A binder for the protein component of ribonuclease P had to cover a surface of mixed chemistry, where aromatic rings lay among long, positively charged side chains. Rings offer greasy faces to pack against, whereas charged groups need water or a polar partner. The problem was to satisfy both with a minibinder of only 63 residues.

Target sequence: MNSWREARLRKHADYQSVYAASRKQFSASMTYFCRVRPADAPPVLPSAAIPRVGLTAGRVMGKAVERNRIKRRMREAVREHLQLLPGCVDVVLHPRKSVMTMEFTALSREVAEIFAKIAARIEREGVDALRAEQERQLAEPRKPWPGRARKPTPQKQAKP

Starting binder sequence: PPYSEEFYEFKRRFQFILWDYLEELVLQEAEENGEELDQFELVEIVFDLFQEEMDIFDELMNQ

Modelled complex:
Amino acid sequence: MNSWREARLRKHADYQSVYAASRKQFSASMTYFCRVRPADAPPVLPSAAIPRVGLTAGRVMGKAVERNRIKRRMREAVREHLQLLPGCVDVVLHPRKSVMTMEFTALSREVAEIFAKIAARIEREGVDALRAEQERQLAEPRKPWPGRARKPTPQKQAKP
Amino acid sequence: PPYSEEFYEFKRRFQFILWDYLEELVLQEAEENGEELDQFELVEIVFDLFQEEMDIFDELMNQ
């Protein structure tokens, strides 16, 4: 089992790289983002082939104590399930405030389910295909929401 | 569970639509204020707004 310190996504630039290379995903209590690290990132370092997980808590609580409690509970759940993630991924988790008070068994199960979905997708689609998709996404300018390319306001909504 | 597959698909689609809408509003406000947001700042602001709306949604669906 990897220590939390070695599997932590820490740098602001790394968070930005994950967001730029991926699309938001949702679970019951979290929004999450996941990328496969670029092919030119060397896995030759002793810790280079471990998953990295970043945690950000929203500011809705407004108190450092509450945000720290959410992060503490998340760290524990993540640590329990790190082994489910392949070593080539970076994951960012955005827990909603309900994580602070939900049953820990349920929180742990939700994290395990997220990690299992990530691992299953990588196994199914393959690392190279996912990297290619991510590279295409990074090479294209991000388009605004459908109504933004025009002067109208963002009141236009996508049809279901 | 008694929930239909249609309900879960609706919630999934609602989450994506809500997120994209909130993202556009945040980007518009930043542009109007002459502010530039990096991806981290954008995601954090959008997430804060998104989770408030989803907390309301979840409460209504569990009532």
């Amino acid at each position: 089992m990897n220590s939390w310190r070695e599997a932590r996504l820490r740098k602001h630039a790394d968070y930005q790289s994950v967001y730029a290379a991926s699309r938001k995903q949702f679970s019951a209590s979290m929004t999450y983002f996941c990328r496969v690290r670029p092919a030119d990132a060397p896995p030759v370092l002793p810790s280079a082939a471990i998953p990295r997980v970043g945690l950000t808590a929203g500011r809705v609580m407004g108190k450092a104590v509450e945000r720290n409690r959410i992060k503490r509970r998340m760290r524990e759940a993540v640590r329990e399930h790190l082994q489910l993630l392949p070593g080539c991924v970076d994951v960012v988790l955005h827990p909603r405030k309900s994580v602070m008070t939900m049953e820990f068994t349920a929180l742990s199960r939700e994290v395990a389910e997220i990690f299992a979905k990530i691992a299953a997708r990588i196994e199914r689609e393959g690392v190279d295909a996912l990297r290619a998709e991510q590279e295409r996404q990074l090479a294209e300018p991000r388009k605004p929401w459908p109504g933004r390319a025009r002067k109208p306001t963002p009141q236009k909504q996508a049809k279901p | 569970p008694p929930y239909s597959e249609e309900f879960y698909e609706f919630k999934r689609r609602f989450q994506f639509i809500l997120w994209d809408y909130l993202e556009e509003l945040v980007l518009q406000e930043a542009e109007e204020n002459g502010e530039e947001l990096d991806q981290f700042e954008l995601v954090e602001i959008v997430f804060d707004l998104f989770q408030e709306e989803m907390d309301i949604f979840d409460e209504l669906m569990n009532q």

Every structure and outcome here came from computation, with binding judged from predicted complexes and never measured.

The starting binder presented two helices. The first lay against target Lys24 and Phe26 and reached Trp145 and Arg148. The second ran from the target's His12 and Tyr19, across strands bearing Thr31, Phe33 and His94, to Arg96. Each mutant was compared with the parent sequence, meaning the best design up to that point.

## Mutant 1: positions 19 and 51

For the binder carrying p.Trp19Tyr and p.Gln51Trp, predicted association with the target was strongly disfavored relative to the parent sequence. In the parent's first helix, Trp19 covered target Lys24, Phe26, Thr31 and Phe33. In the second, Gln51 rested on target Arg96 and hydrogen-bonded to the Lys97 backbone. The mutant had no reliable binding position, and either the smaller ring or the bulky replacement for glutamine could have been responsible.

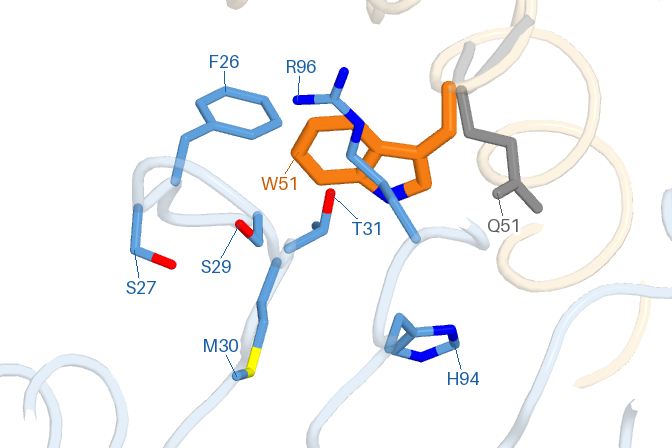
Mutation p.Gln51Trp, laid onto the parent's pose near target Phe26, Thr31 and Arg96, with the old side chain gray, the new one orange and target residues blue. In every panel, a dashed line is a polar contact in that particular model; only those that persist from model to model count as bonds in the text.

## Mutant 2: position 15

The binder bearing p.Gln15Phe was predicted to stick far worse than the parent sequence. Gln15, in the first helix, had leaned against target Phe26. Pairing two rings might seem attractive, but the complex could no longer be modelled with confidence, hinting that this position suited a flexible, polar side chain.

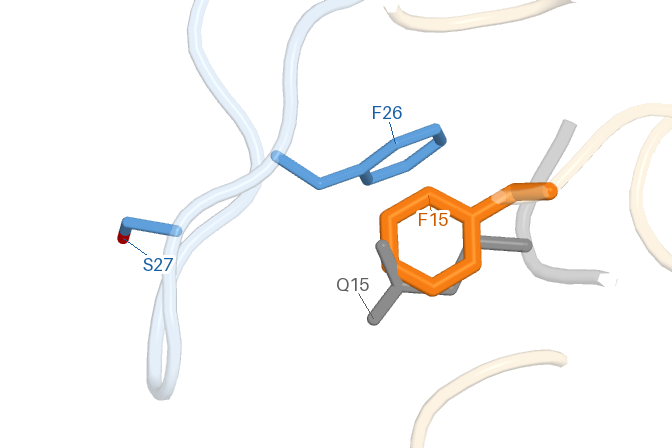
Mutation p.Gln15Phe, overlaid on the parent's pose beside target Phe26 and Ser27.

## Mutant 3: position 50

Carrying p.Phe50Thr, the binder was expected to attach much less firmly. Phe50 had reached from the second helix to target Phe26. No dependable pose emerged, but threonine is short and a poor helix former, so it plausibly gave up both packing and helical stability.

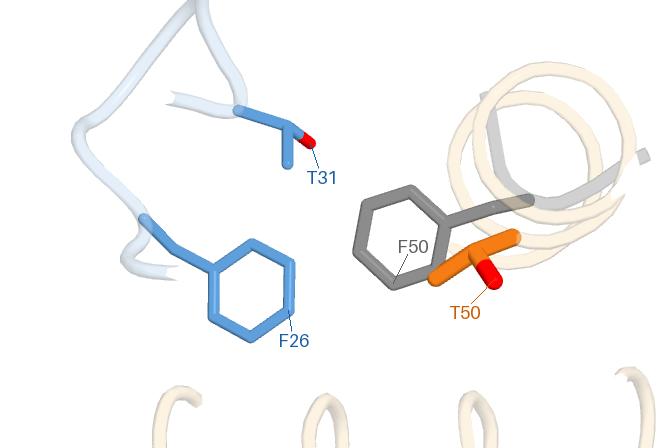
Mutation p.Phe50Thr, overlaid on the parent's pose near target Phe26 and Thr31.

## Mutant 4: positions 19 and 27

When p.Trp19Phe and p.Leu27Phe were modelled together, the mutant came out far behind the parent sequence. Binder Leu27, in the first helix, had only grazed target Arg148, so shrinking the broadly engaged Trp19 seemed the likelier cause. The placement was too uncertain to check this.

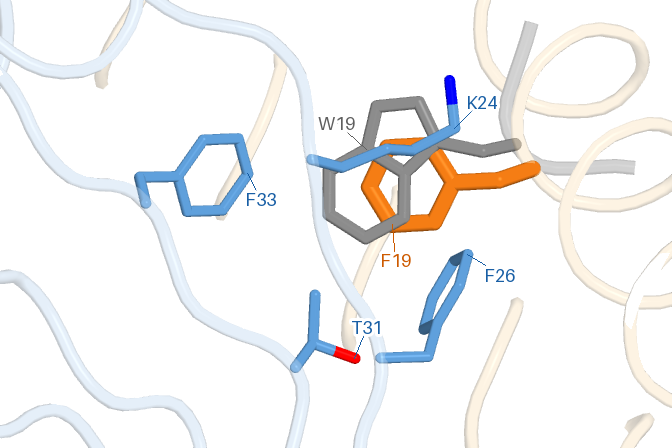
Mutation p.Trp19Phe with target Lys24, Phe26, Thr31 and Phe33.

## Mutant 5: positions 16 and 58

With p.Phe16Leu and p.Asp58Ser, computed association was heavily disfavored. Binder Phe16 had lain against target Lys24 and Phe26, while Asp58, late in the second helix, formed a salt bridge with target Arg96. The pair removed a flat ring and a negative charge at once, and the unresolved pose did not show which mattered more.

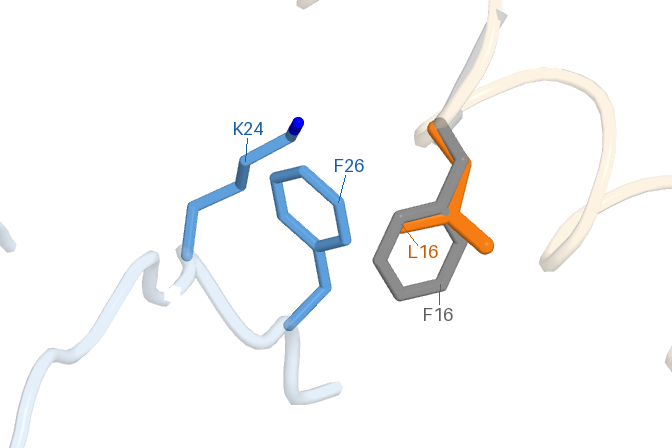
Mutation p.Phe16Leu beside target Lys24 and Phe26.

## Mutant 6: position 51

The binder bearing p.Gln51Glu was predicted to stick worse than the parent sequence. Glu51 kept the hydrogen bond to the target's Lys97 backbone, touched Val60 and added a salt bridge to Arg96. Elsewhere, however, binder Glu24 lost its salt bridge to target Arg148, Glu44 lost its hydrogen bond to target Thr56, and binder Lys11 came near the like-charged Arg96. These costs apparently outweighed the local gain.

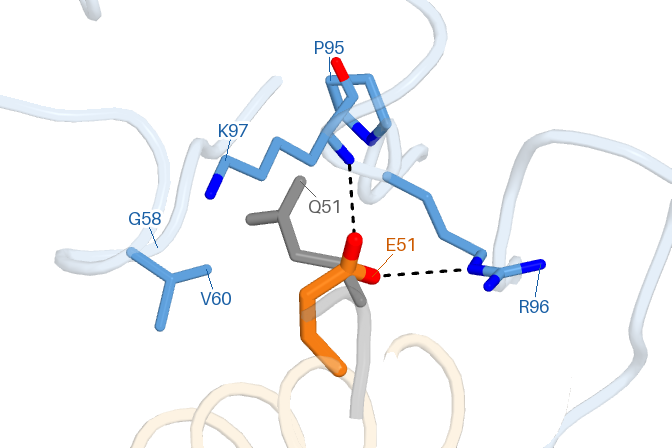
Mutation p.Gln51Glu among target Val60, Arg96 and Lys97.

## Mutant 7: positions 50 and 54

Carrying p.Phe50Gln and p.Met54Val, the binder was expected to attach far less firmly, and it found no convincing pose. The ring that met target Phe26 was again gone. Binder Met54 had hydrogen-bonded to target Arg96 through its backbone, which valine could also do, although its branching might have strained the helix.

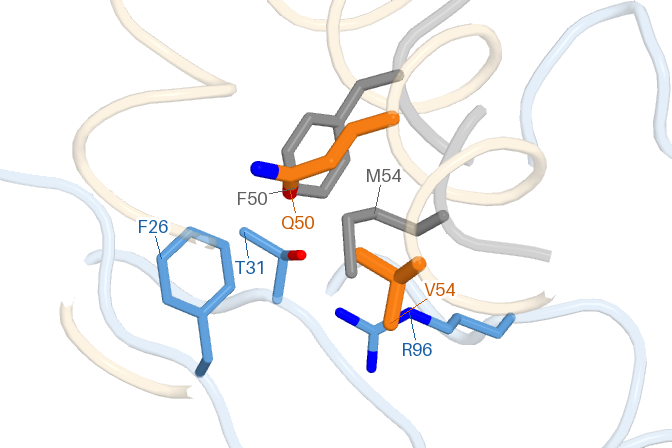
Mutations p.Phe50Gln and p.Met54Val near target Phe26, Thr31 and Arg96.

## Mutant 8: position 47

In the prediction, p.Phe47Leu fell behind the parent sequence. From the middle of the second helix, Phe47 had spanned target Thr31, His94, Pro95 and Arg96, whereas leucine reached only Thr31 and His94. Binder Trp19 also slipped off Thr31, and scattered new contacts seemingly could not make up for the missing ring.

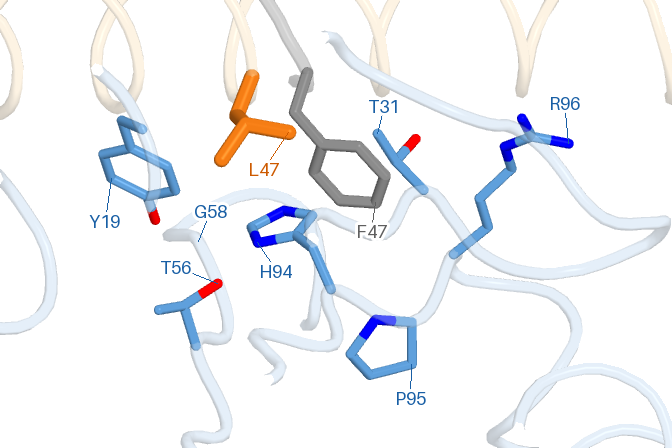
Mutation p.Phe47Leu with target Thr31, His94, Pro95 and Arg96.

## Mutant 9: position 51

For the binder carrying p.Gln51Leu, modelled association was strongly disfavored, with no trustworthy pose. Leucine approximates glutamine in size, but its side chain cannot hydrogen-bond. Together with the glutamate result, this suggested that a neutral, polar group best suited the spot beside target Arg96 and Lys97.

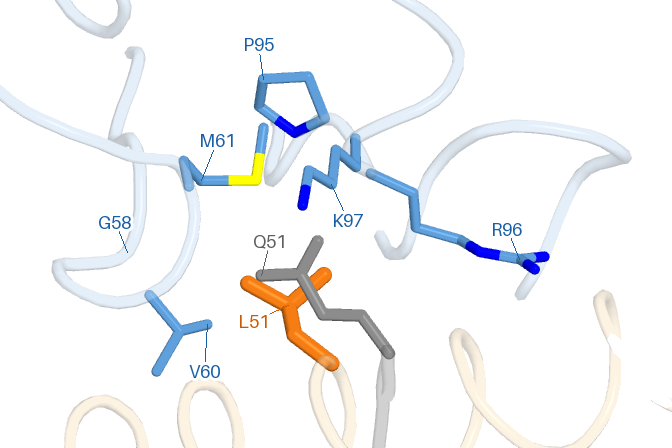
Mutation p.Gln51Leu among target Val60, Arg96 and Lys97.

## Mutant 10: position 58

The binder bearing p.Asp58Trp was predicted to stick far worse than the parent sequence. Tryptophan can stack on arginine, but it cannot replace the charge pairing of binder Asp58 with target Arg96. That loss or the added bulk may explain why the binder could not be placed reliably.

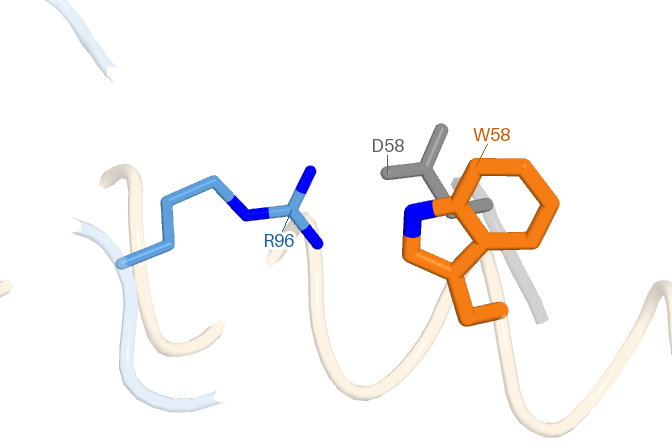
Mutation p.Asp58Trp beside target Arg96.

## Mutant 11: position 39

Carrying p.Gln39Phe, the binder was expected to attach less firmly. At the start of the second helix, Gln39 had contacted target Gln16 and Tyr19. Phenylalanine kept the backbone hydrogen bond to Gln16 but traded Tyr19 for Ala20. The binder shifted, perhaps to accommodate the ring, and its Asp20 and Glu24 parted from target Trp145 and Arg148, respectively.

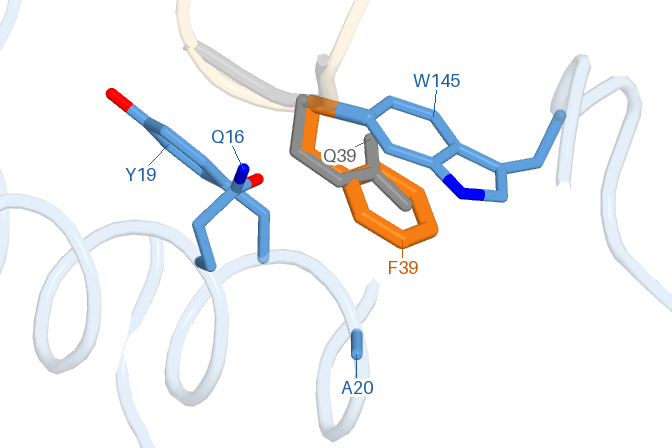
Mutation p.Gln39Phe near target Gln16, Tyr19 and Ala20, with the old binder laid onto the new pose.

## Mutant 12: position 12

When modelled, p.Arg12Asn came out ahead and became the new parent sequence. Arg12, in the binder's first helix, had made no consistent target contact, and asparagine merely brushed target Phe26. The contacts did not explain the gain, though removing a positive charge may have eased the approach to a basic surface.

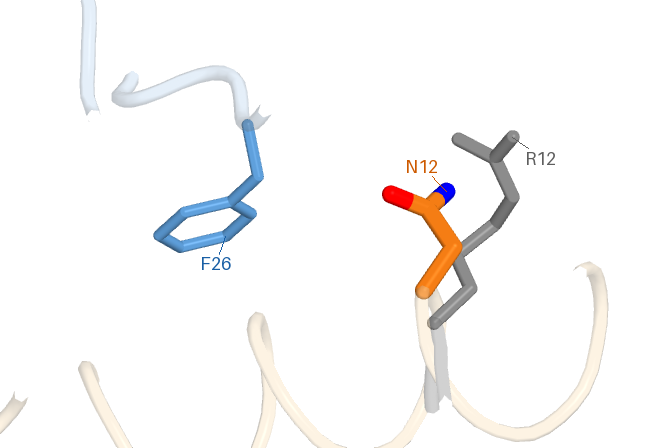
Mutation p.Arg12Asn near target Phe26.

## Mutant 13: position 15

With p.Gln15Leu, predicted association was strongly disfavored relative to the new parent sequence. Leucine still lay against target Phe26, but binder Asp55 and Asp58 both lost their salt bridges to target Arg96. As with phenylalanine, a hydrophobic residue served poorly here, suggesting that glutamine contributed more than packing.

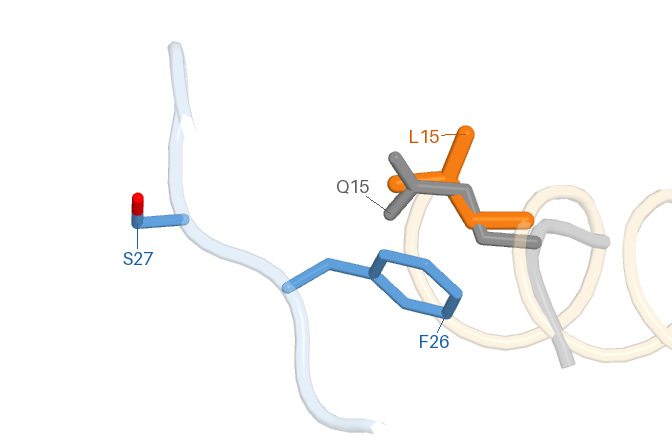
Mutation p.Gln15Leu beside target Phe26 and Ser27.

## Mutant 14: positions 16 and 32

The binder bearing p.Phe16His and p.Glu32Ala was predicted to stick better than the parent sequence, and both mutations were carried forward. Histidine preserved a flat ring against target Lys24 and Phe26 while adding polarity. Binder Glu32, ending the first helix, had just skimmed target Pro154, and alanine made no lasting contact. With the interface so little changed, neither mutation could be credited alone.

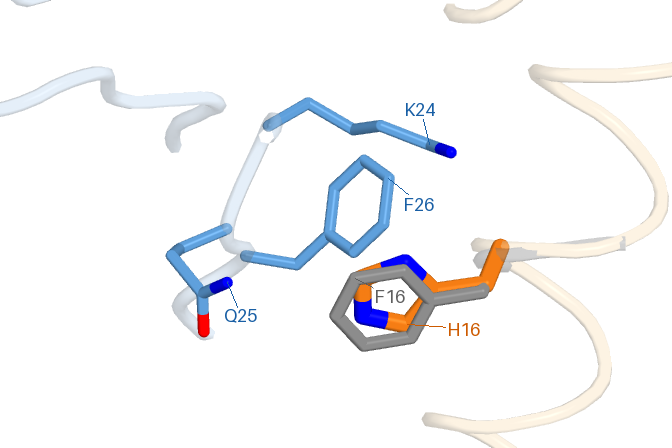
Mutation p.Phe16His with target Lys24, Gln25 and Phe26.

## Mutant 15: positions 19 and 51

Carrying p.Trp19Phe and p.Gln51Trp, the binder was expected to attach much less firmly. Binder Phe19 retained target Lys24 but lost Phe26, Thr31 and Phe33. Trp51 gained target Ser29, Met30 and a hydrogen bond to Thr31, yet abandoned the Lys97 backbone, while binder Phe47 lost Arg96. The new contacts apparently did not compensate for those they replaced.

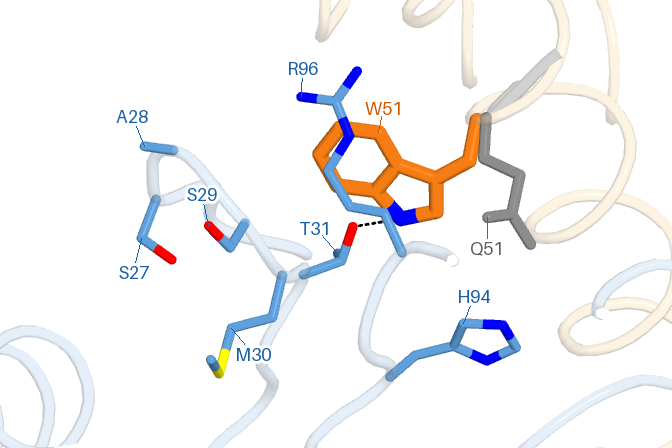
Mutation p.Gln51Trp near target Ser29, Met30, Thr31 and Arg96.

## Mutant 16: positions 47 and 48

In the prediction, p.Phe47Leu with p.Asp48Gln trailed the parent sequence. Leucine again missed target Pro95 and Arg96. Binder Asp48 had lain along target Gly58, Arg59 and Val60, hydrogen-bonding to the Arg59 backbone, whereas glutamine scarcely reached Val60. Binder Gln51 and Asp55 also lost their polar links to the target. Since leucine had already fared poorly alone, glutamine's share remained unclear.

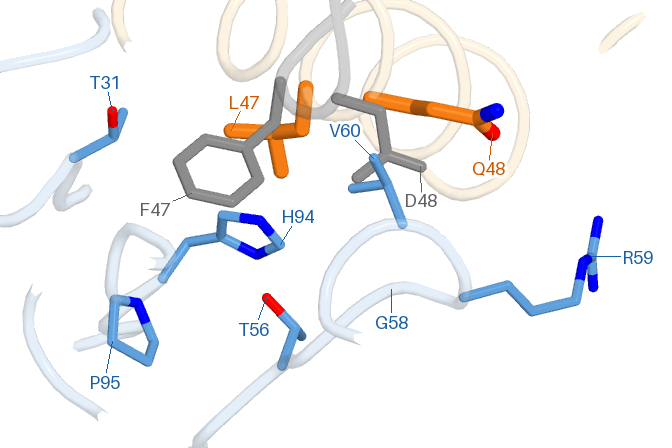
Mutations p.Phe47Leu and p.Asp48Gln near target Thr31, Arg59, Val60 and His94.

## Mutant 17: position 47

For the binder carrying p.Phe47Tyr, computed association was disfavored. Tyrosine kept target His94, touched Gly58 and hydrogen-bonded to the Pro95 backbone, but no longer packed against Thr31 or Arg96. Satisfying the hydroxyl probably drew the ring from its seat, so the site appeared to prefer an unadorned phenyl group.

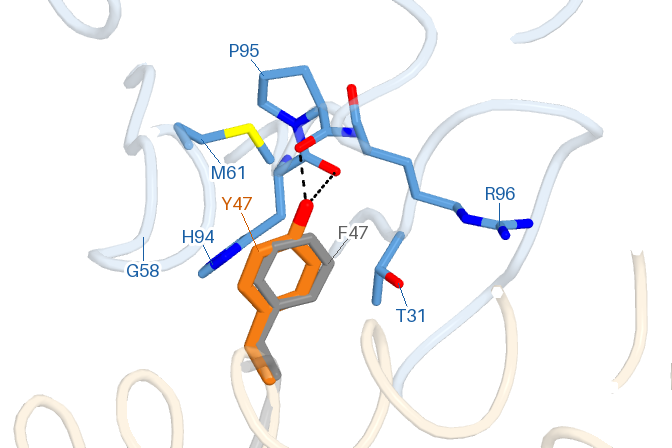
Mutation p.Phe47Tyr among target Thr31, Gly58, His94, Pro95 and Arg96.

## Mutant 18: position 48

The binder bearing p.Asp48Ser was predicted to stick better than the parent sequence and replaced it. Serine touched only target Val60, giving up Gly58 and the hydrogen bond to the Arg59 backbone. Contacts alone did not explain this result, but a small, neutral group may have been cheaper to strip of water than a carboxylate.

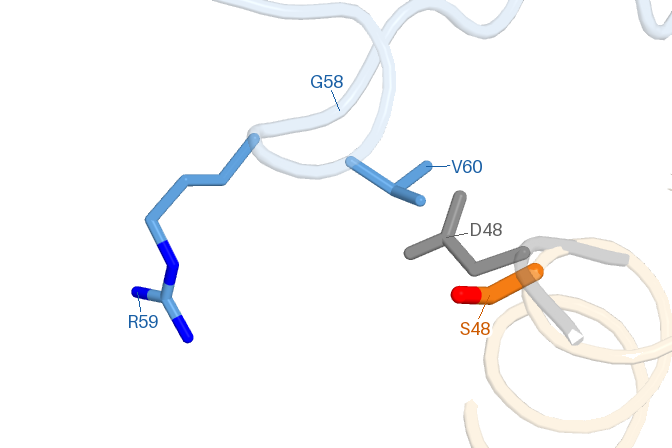
Mutation p.Asp48Ser beside target Gly58, Arg59 and Val60.

## Mutant 19: positions 39 and 52

Carrying p.Gln39Leu and p.Glu52Lys, the binder was expected to attach more firmly, and both mutations were kept. Leu39 hydrogen-bonded through its backbone to target Gln16 and, unlike phenylalanine earlier, reached Ala20 without surrendering Tyr19. Binder Phe40 gained target Thr56, while Asp20 lost target Trp145. Position 52, in the second helix, made no steady contact before or after. Leucine's fit was therefore a plausible explanation, though it was never tested alone.

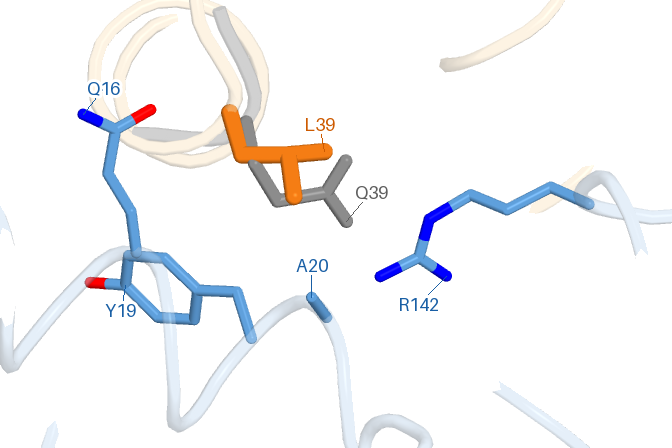
Mutation p.Gln39Leu with target Gln16, Tyr19 and Ala20.

## What the predictions favored

The best design combined p.Arg12Asn, p.Phe16His, p.Glu32Ala, p.Gln39Leu, p.Asp48Ser and p.Glu52Lys. It had a confidently modelled interface and was predicted to bind far better than the starting binder.

Final binder sequence: PPYSEEFYEFKNRFQHILWDYLEELVLQEAEANGEELDLFELVEIVFSLFQKEMDIFDELMNQ

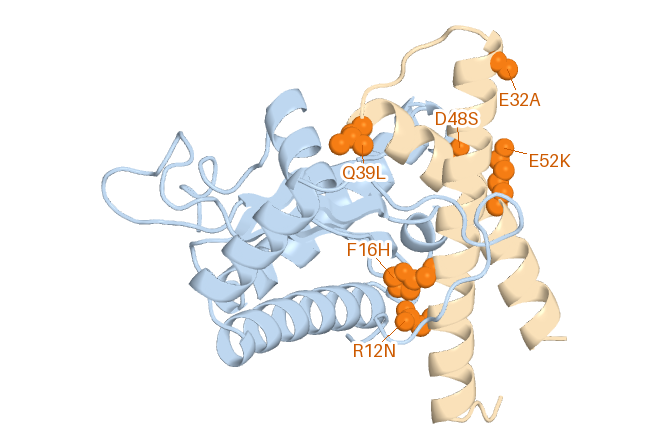
The whole final complex, with the target pale blue, the binder pale orange and side chains that differ from the start as orange spheres.

The predictions favored an aromatic core, with binder Phe47 across target Thr31, His94, Pro95 and Arg96, Phe50 against target Phe26, and Trp19 over target Lys24, Phe26, Thr31 and Phe33, although Trp19 was only ever changed alongside another residue. Binder Phe40 and Val43, never varied, covered target Tyr19.

Around that core, they favored neutral glutamines at binder positions 15 and 51, and the acids Asp55 and Asp58 facing target Arg96. The preferred designs also had a neutral residue at binder position 12, a flat ring at 16, a small serine at 48 and a medium-sized aliphatic side chain at 39.

The changes to avoid, by these predictions, were shrinking the core rings, adding a hydroxyl at binder position 47, making 15 or 51 hydrophobic, charging 51, and placing a bulky ring at 39 or 58.